A nanobody against a nucleoside triphosphate pyrophosphatase

The surface covered by this nanobody had two main parts: a helical face, where acidic side chains lay among hydrophobic ones, and a neighbouring strand bearing arginines, a proline and a tryptophan. It belonged to our target, a nucleoside triphosphate pyrophosphatase from Alphaproteobacteria.

The target sequence: MQQRLILASQSSARRAMLTAAGVAFDAVSAAVDEDSAKAALLSEGLAARDMADALAEMKAIKVSSGDGQALVLGCDSVVALEDGAMLDKPRDRAEAAVHLRRLSDKRHELVSAAVIAEGGRPVWRVVDRAKMHVRPLSDAFIEQYLDREWPDISGCVGCYRIEGLGAQIFSRIEGSHFTVLGLPLLPVLDYLRVRRVLAS

The starting nanobody: QVQLQESGGGLVQPGGSLRLSCAASGFTVSDYFMYWVRQAPEKGLEWVSTIVGRSSYAYYKDSVKGRFTVSRDNAKNTLYLQMNSLKPEDAAQYYCATFEGSGPRQMYRGQGTQVTVSS

In silico complex, binder last:
């Protein structure tokens, strides 16, 4: 009997990746107080990979505690700046413009974590990162970009989605396209084969 | 080779305290997320706590929050679980666990140590 998979995320990009990969799943929201957890983790001086990893685990465990039969995939993505700062989702359009100016003509990392939980406990994890090279962004470009992408990007750390106009922001991307979209997909698919959710 | 060995279990009265130890070899405990999990009779394996790698930050199952504290001693490569205000429902076999070693995507655990809480 094949185990159910639950995605503990309502991200359209994550759902689209799993659907396109032929994975059967249900999507739910994870009811985790991310702001409090992030604040506590930041006070400890965590690197972005450990931040994303911890947040993905918390989401997977929360949802898995309510469904003891399913495999639950929790995910989180973090934008880490060269100076060690991490960006949150923008609160409004004005803040999105500030974030884009801050990213302009600089490098940052996009870190995506995935944790699978079963029976309320983690059973598998992975973290992957991509190096993102932002070209110089004019104020005119930023305003035109936000005219078209806001508010759809309000849930995107870094204020971009590369499946849309966000592709125009970058001069170079080093790493997996899937990780930039928010999921280290290939390792996840490998584990789903180990668990016989997918054919090996 | 990754090895984990739990110790420090025993019999305690309700309200009492125990300190569990997890001696680790084959990896550096402070570099990795470490877990305490437990199993009571007729129940599945239950997550108790996580301590985040390269950090002292930890988080706990709601039912043990405020009573249990996880920590590490880097010099001894050892994980600890301080359990205070123990309740009968805390009685279980306790295991430490990690995703370190030859299979970093799969959890390894030790053989466990028994905690019994009775009046």
């Amino acid at each position: 009997m094949q185990q159910r998979l639950i995605l503990a995320s309502q991200s359209s990009a994550r759902r689209a990746m799993l659907t396109a990969a032929g994975v059967a799943f249900d999507a739910v929201s994870a009811a985790v107080d991310e702001d409090s957890a992030k604040a506590a983790l930041l006070s400890e001086g965590l690197a972005a990979r450990d931040m994303a990893d911890a947040l993905a685990e918390m989401k997977a465990i929360k949802v898995s505690s309510g469904d003891g039969q399913a495999l639950v995939l929790g995910c989180d993505s973090v934008v880490a700046l060269e100076d060690g700062a991490m960006l949150d989702k923008p609160r409004d359009r004005a803040e999105a413009a500030v974030h884009l100016r801050r990213l302009s003509d600089k490098r940052h990392e996009l870190v995506s974590a995935a944790v699978i939980a079963e029976g309320g406990r983690p059973v598998w994890r992975v973290v992957d990162r991509a190096k993102m090279h932002v070209r110089p962004l004019s104020d005119a470009f930023i305003e035109q970009y936000l005219d078209r992408e806001w508010p759809d990007i309000s849930g995107c750390v870094g204020c971009y989605r590369i499946e849309g106009l966000g592709a125009q922001i970058f001069s170079r991307i080093e790493g997996s396209h899937f990780t930039v979209l928010g999921l280290p997909l290939l390792p996840v698919l490998d584990y789903l084969r180990v668990r016989r959710v997918l054919a090996s | 080779q990754v090895q984990l060995q739990e110790s420090g279990g025993g019999l305690v009265q309700p309200g009492g305290s125990l300190r569990l130890s997890c001696a680790a070899s084959g990896f550096t405990v402070s570099d990795y997320f470490m877990y305490w999990v437990r199993q009571a009779p007729e129940k599945g394996l239950e997550w108790v706590s996580t301590i985040v790698g390269r950090s002292s930050y930890a988080y706990y199952k709601d039912s043990v929050k405020g009573r249990f504290t996880v920590s590490r001693d880097n010099a001894k490569n050892t994980l600890y679980l301080q359990m205070n205000s123990l309740k009968p429902e805390d009685a279980a076999q306790y295991y430490c666990a990690t995703f370190e070693g030859s299979g970093p995507r799969q959890m390894y655990r030790g053989q466990g140590t028994q905690v019994t809480v009775s009046s």

Residues were numbered sequentially along each chain, with no antibody scheme. At the start, the binder's CDR2 lay against the helices, CDR3 lay along the strand, and CDR1 and framework residue W47 spanned the two. Each design was made from the best one so far, the current lead, and compared with it. However plausible they sound, all the structures and binding effects were computed, not measured.

1. The binder carrying S56->D was predicted to fall far short of the starting design. In CDR2, S56 had donated a hydrogen bond to target E44, whereas the mutant could not be placed reliably on the target. Aspartate probably turned that pairing into a repulsion between two carboxylates.

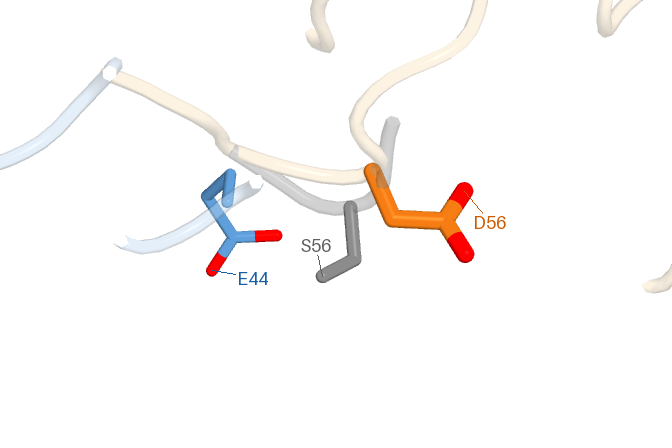
S56->D beside target E44, overlaid on the earlier pose, with the old side chain gray, the new one orange and the target's residues blue. Only one of the repeated predictions is pictured each time, with dashes for its possible hydrogen bonds; only those that persist from model to model count as bonds in the text.

2. G53->D, also in CDR2, greatly weakened predicted binding. The glycine had only grazed target D50, and the mutant gave no trustworthy model of the complex. A larger, negatively charged side chain was presumably unwelcome so close to that acid.

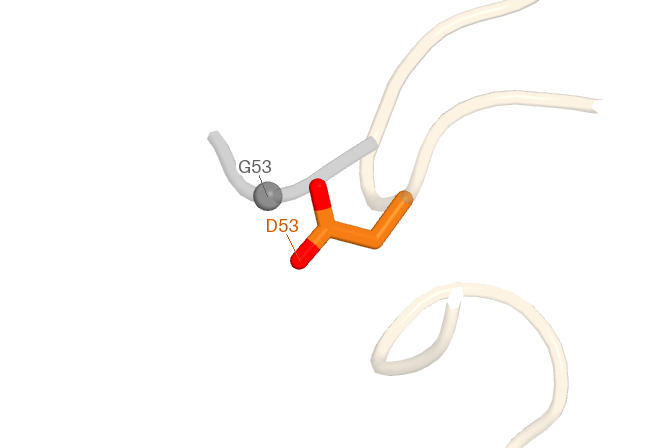
G53->D, with no target residue near enough to be drawn.

3. The computed effect of F33->K, in CDR1, was a steep drop in target engagement. The phenylalanine ring had rested on target D50, D53 and A54, and with lysine the binder's position became uncertain. Although a positive charge might seem to suit those acids, a broad, flat contact with the helix apparently mattered more.

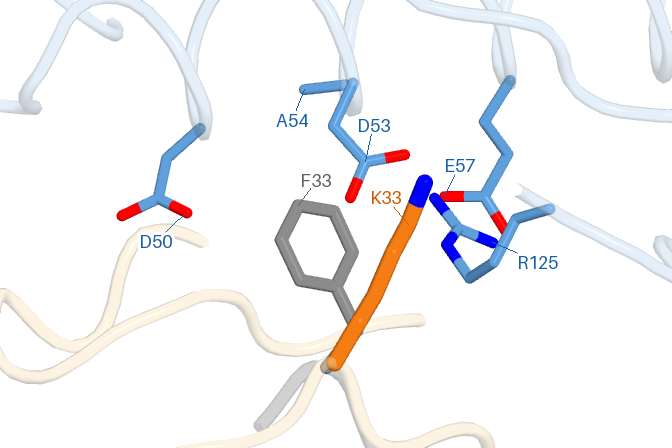
F33->K overlaid on the earlier pose, with target D50, D53, A54, E57 and R125.

4. The predicted affinity of the Y57->I variant was far below that of the current lead. This CDR2 tyrosine had covered target A40, L41 and M58, a hydrophobic patch on the helices. No dependable arrangement emerged for the mutant, but isoleucine, short and branched near the backbone, plausibly could not span the same patch.

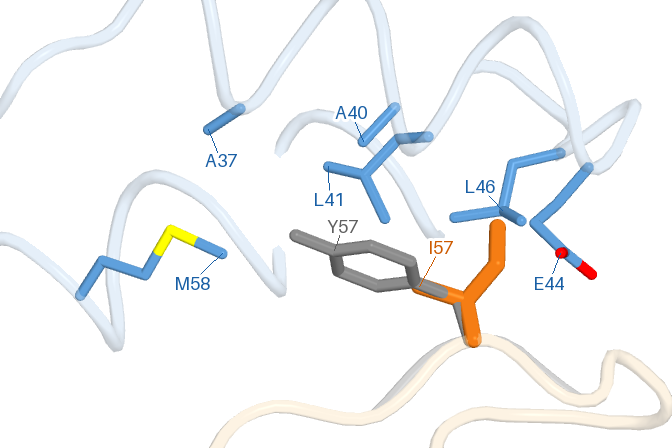
Y57->I overlaid on the earlier pose, with target residues including A40, L41, E44 and M58.

5. With Q106->E in CDR3, the binder was expected to grip the target far better. Neither glutamine nor glutamate made any persistent contact with the target, so the contacts did not explain the gain. This design became the current lead, and E106 was carried forward.

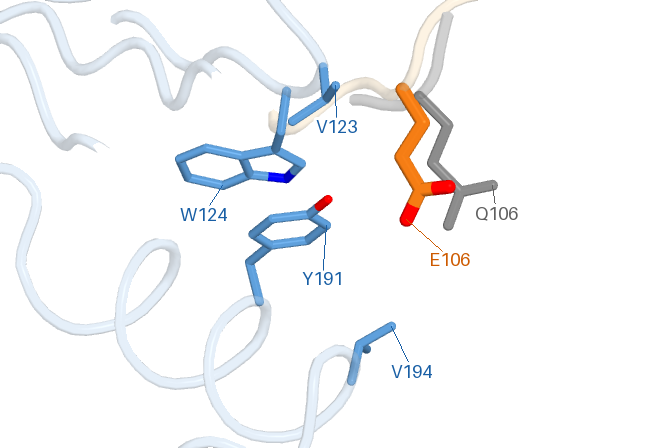
Q106->E with target V123, W124, Y191 and V194.

6. The design carrying S55->Y in CDR2 was predicted to underperform the current lead by a wide margin. Serine had leaned on target E44. Tyrosine also reached target L46 and D50, and hydrogen-bonded to D50 and the backbone of A47. Elsewhere, the backbone of binder Y57 gained a hydrogen bond to target E44, but binder R54 lost its salt bridge to target D50. That loss may have outweighed everything the bulkier residue added.

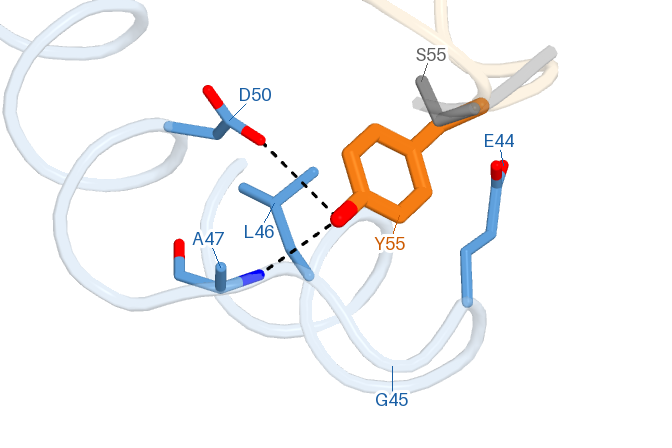
S55->Y with target E44, G45, L46, A47 and D50.

7. Y57->N sharply weakened modelled binding. In the current lead, the tyrosine touched target A40, L41, E44 and M58, while asparagine reached only E44. The binder also lost the R54 salt bridge and a hydrogen bond from its S56 backbone to target E44. New contacts from binder F33, V52 and Y59 did not compensate, probably because a small polar residue left the hydrophobic patch uncovered.

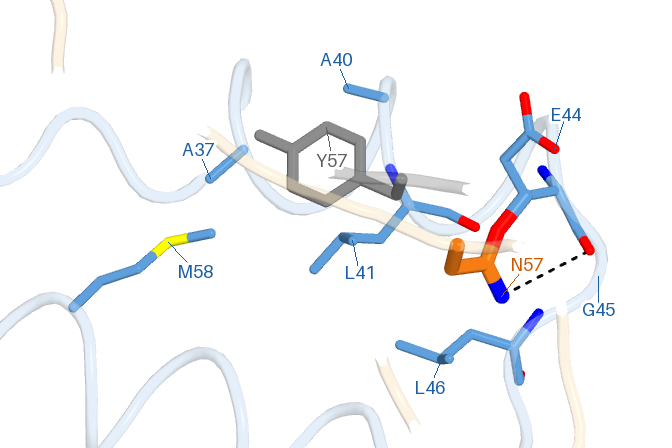
Y57->N with target residues including A40, L41, E44 and M58.

8. The effect of Y57->M was a large reduction in predicted engagement. Methionine preserved the contacts with target A40, L41 and E44, but missed M58. Hydrophobic character alone seemed insufficient, perhaps because a flexible chain could not supply the breadth and rigidity of the ring.

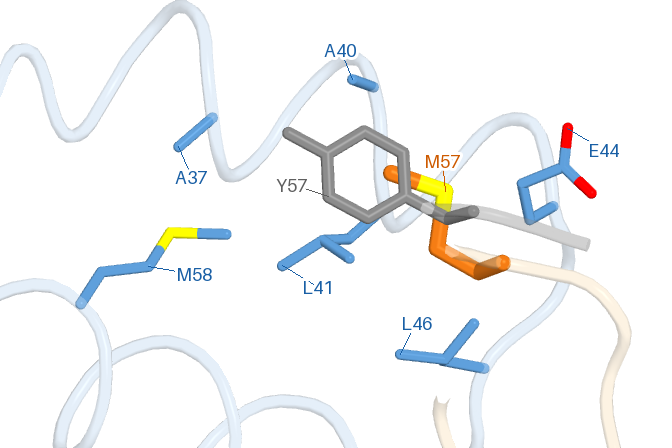
Y57->M with target A37, A40, L41, E44, L46 and M58.

9. The computed affinity of the R54->D variant was far lower than the current lead's. This CDR2 arginine had formed a salt bridge with target D50, despite lying near the positive charge of target R49. The mutant could not be positioned with any certainty. Reversing the charge likely replaced attraction to D50 with repulsion, and R49 offered no apparent rescue.

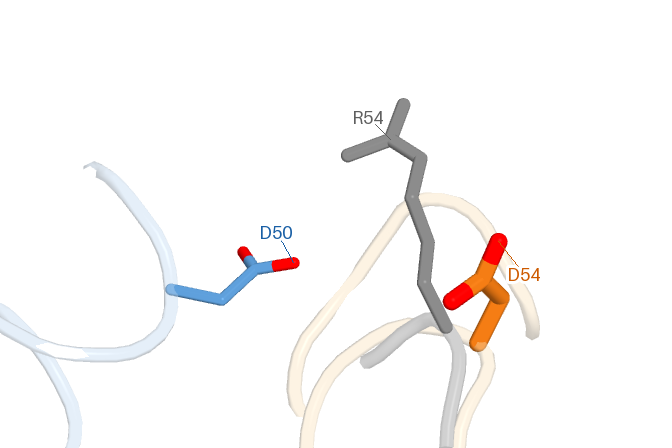
R54->D with target D50.

10. With M107->F in CDR3, the binder was predicted to grip the target less well. Methionine had sat against target P122, and phenylalanine touched both P122 and R121. The contacts gave no clear reason for the decline, though a rigid ring may have fitted less comfortably than a flexible chain.

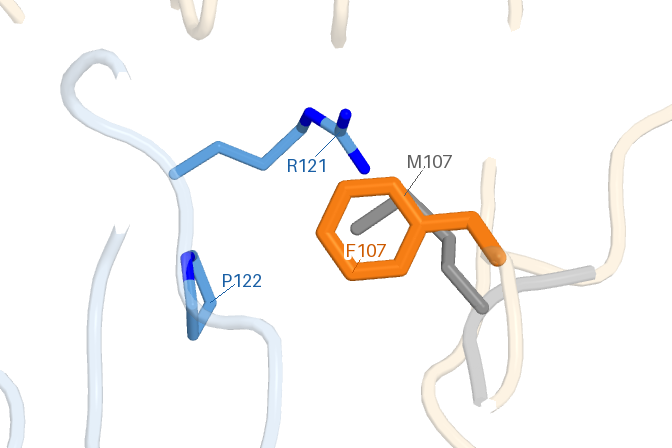
M107->F with target R121 and P122, the old binder overlaid on the new pose.

11. The binder carrying P104->V in CDR3 roughly matched the current lead in predicted binding. Proline had made no lasting target contact, and valine merely brushed target V123 and Y191, while binder R54 no longer sat near target R49. The swap seemed too peripheral to matter much, and the lead kept its proline.

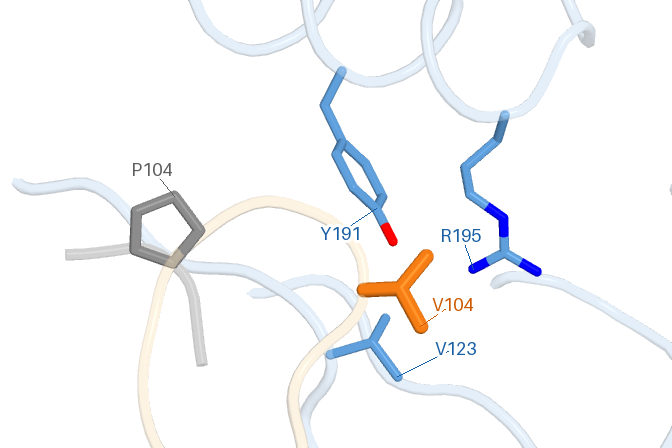
P104->V with target V123, Y191 and R195, the old binder overlaid on the new pose.

12. F99->E, in CDR3, severely weakened computed binding. Phenylalanine had lain along the target strand, across P122, V123, W124 and R125. Glutamate formed a salt bridge with R125 but gave up the rest, which suggested that a charge pair was a poor exchange for broad aromatic packing.

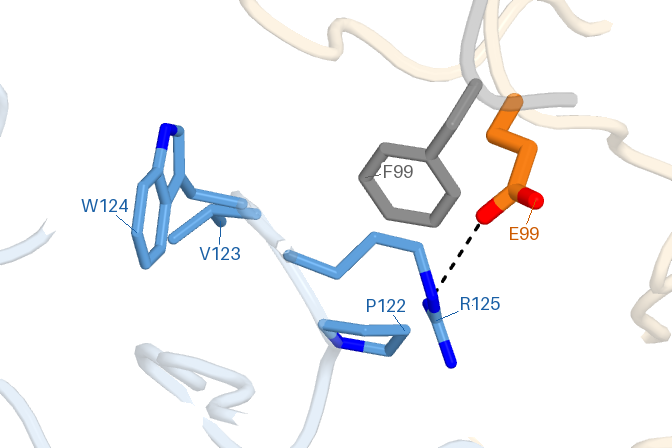
F99->E with target P122, V123, W124 and R125.

13. The modelled effect of Y57->L was much poorer engagement. Leucine kept target A40, L41 and E44 but lost M58, as methionine had. Binder R54 also parted from both target R49 and its salt-bridge partner, D50. Taken with isoleucine, asparagine and methionine, this pointed to a need for tyrosine's reach and shape, although the roles of ring and hydroxyl were never separated.

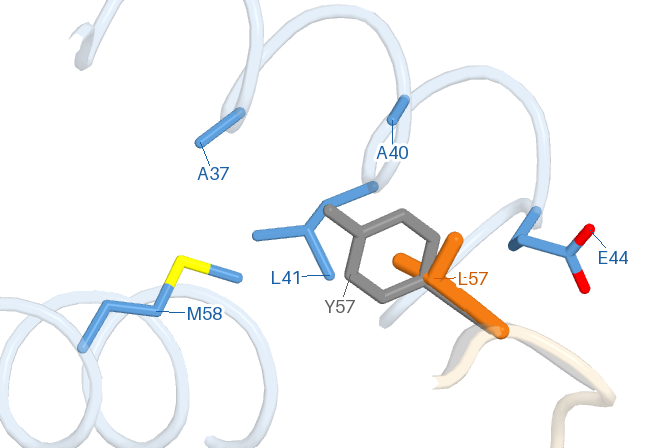
Y57->L with target A37, A40, L41, E44 and M58.

14. The expected affinity of the Y35->H variant was lower than that of the current lead. From CDR1, tyrosine had hydrogen-bonded to target E57 and R125 and nestled against E57 and P122, linking helix and strand. Histidine only skimmed those residues, and was probably too short to take the place of the tyrosine hydroxyl.

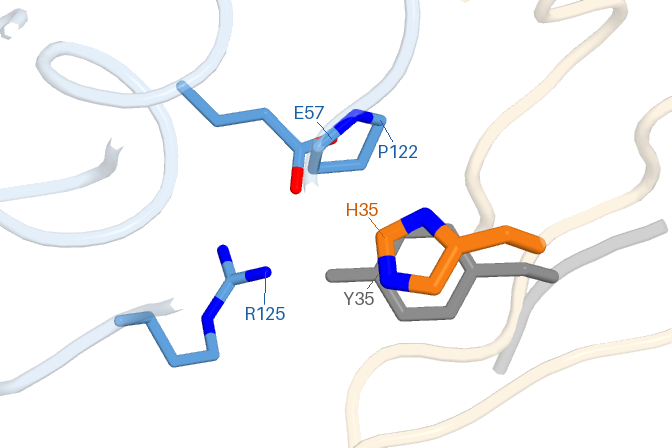
Y35->H with target E57, P122 and R125.

15. With R105->S in CDR3, the binder was predicted to hold the target better. Arginine had lain against target R125, another positive side chain. Serine instead settled against target V123 and formed a backbone-to-backbone hydrogen bond with it. Binder G103 gained the same kind of bond with target R125, and binder V52 gained contact with target L41. Removing a bulky like charge may have let the loop pair with the strand. This became the current lead, carrying S105 and E106.

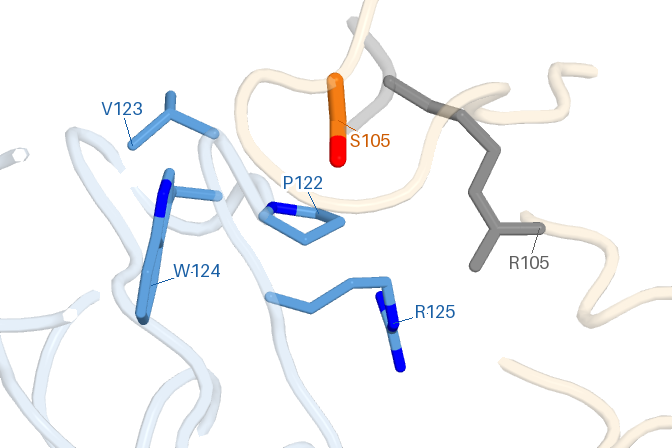
R105->S with target P122, V123, W124 and R125, the old binder overlaid on the new pose.

16. The design carrying G53->A in CDR2 outperformed the current lead in predicted binding. Alanine, like glycine, made only glancing contact with target L46, but binder S55 gained a hydrogen bond to target E44, and binder Y59 met target I61. A methyl group may have steadied the loop without the charge or bulk of the aspartate tried earlier. A53 was kept in the new lead.

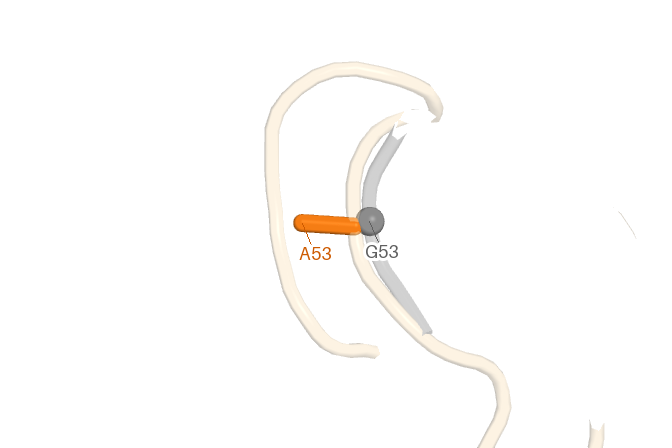
G53->A, with no target residue close enough to appear.

17. T50->K, in CDR2, drastically weakened predicted binding. Threonine had been in faint contact with target E57, and the mutant yielded no reliable binding geometry. Lysine could in principle have paired with that acid, but it may instead have crowded a site where binder Y35 and Y59 already engaged E57. The lead kept its threonine.

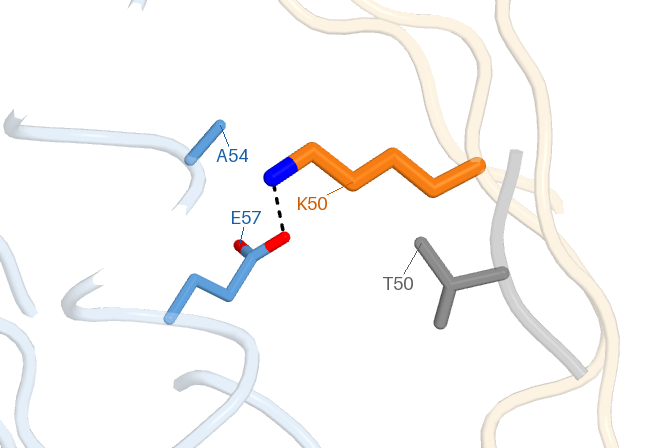
T50->K with target A54 and E57.

The best of the series was design 16, which combined G53->A, R105->S and Q106->E. It ranked far above the start in predicted binding, and its interface was modelled with confidence.

Its sequence: QVQLQESGGGLVQPGGSLRLSCAASGFTVSDYFMYWVRQAPEKGLEWVSTIVARSSYAYYKDSVKGRFTVSRDNAKNTLYLQMNSLKPEDAAQYYCATFEGSGPSEMYRGQGTQVTVSS

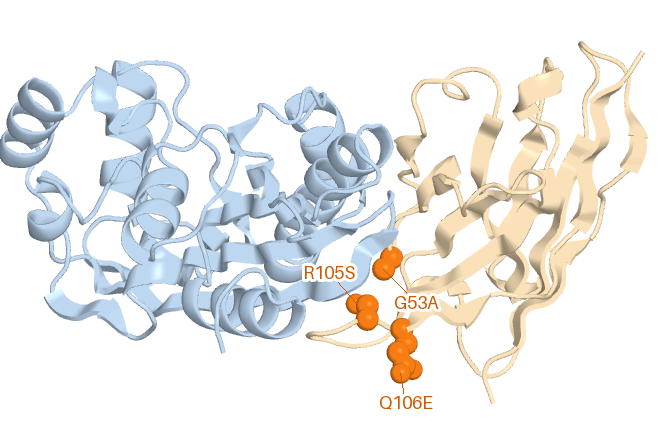
The whole final complex, with the target pale blue, the binder pale orange, and the side chains from G53->A, R105->S and Q106->E as orange spheres.

So what did this target want from a binder? Above all, the predictions favored aromatic side chains at the heart of the interface: binder F33 against the helix at target D53 and A54, Y57 over target L41 and M58, Y35 reaching target E57, and F99 on the strand around target P122. Every replacement tried at those positions fared worse. Binder W47 and Y59 added packing around target I61, and binder D62 formed a salt bridge with target K62, though none of these was varied.

Around that core, the predictions favored an arginine at binder position 54 to meet target D50, serines at 55 and 56 to hydrogen-bond with target E44, and compact, neutral residues at 50 and 53. In CDR3 they favored serine at 105, where the backbone paired with the target strand, methionine over phenylalanine at 107, and glutamate at 106, for reasons the contacts did not reveal.

They argued against putting acids into CDR2 opposite target E44 and D50, against adding bulk at binder positions 50 and 55, and against trading an aromatic ring for a charge, even when the opposite charge lay close by on the target.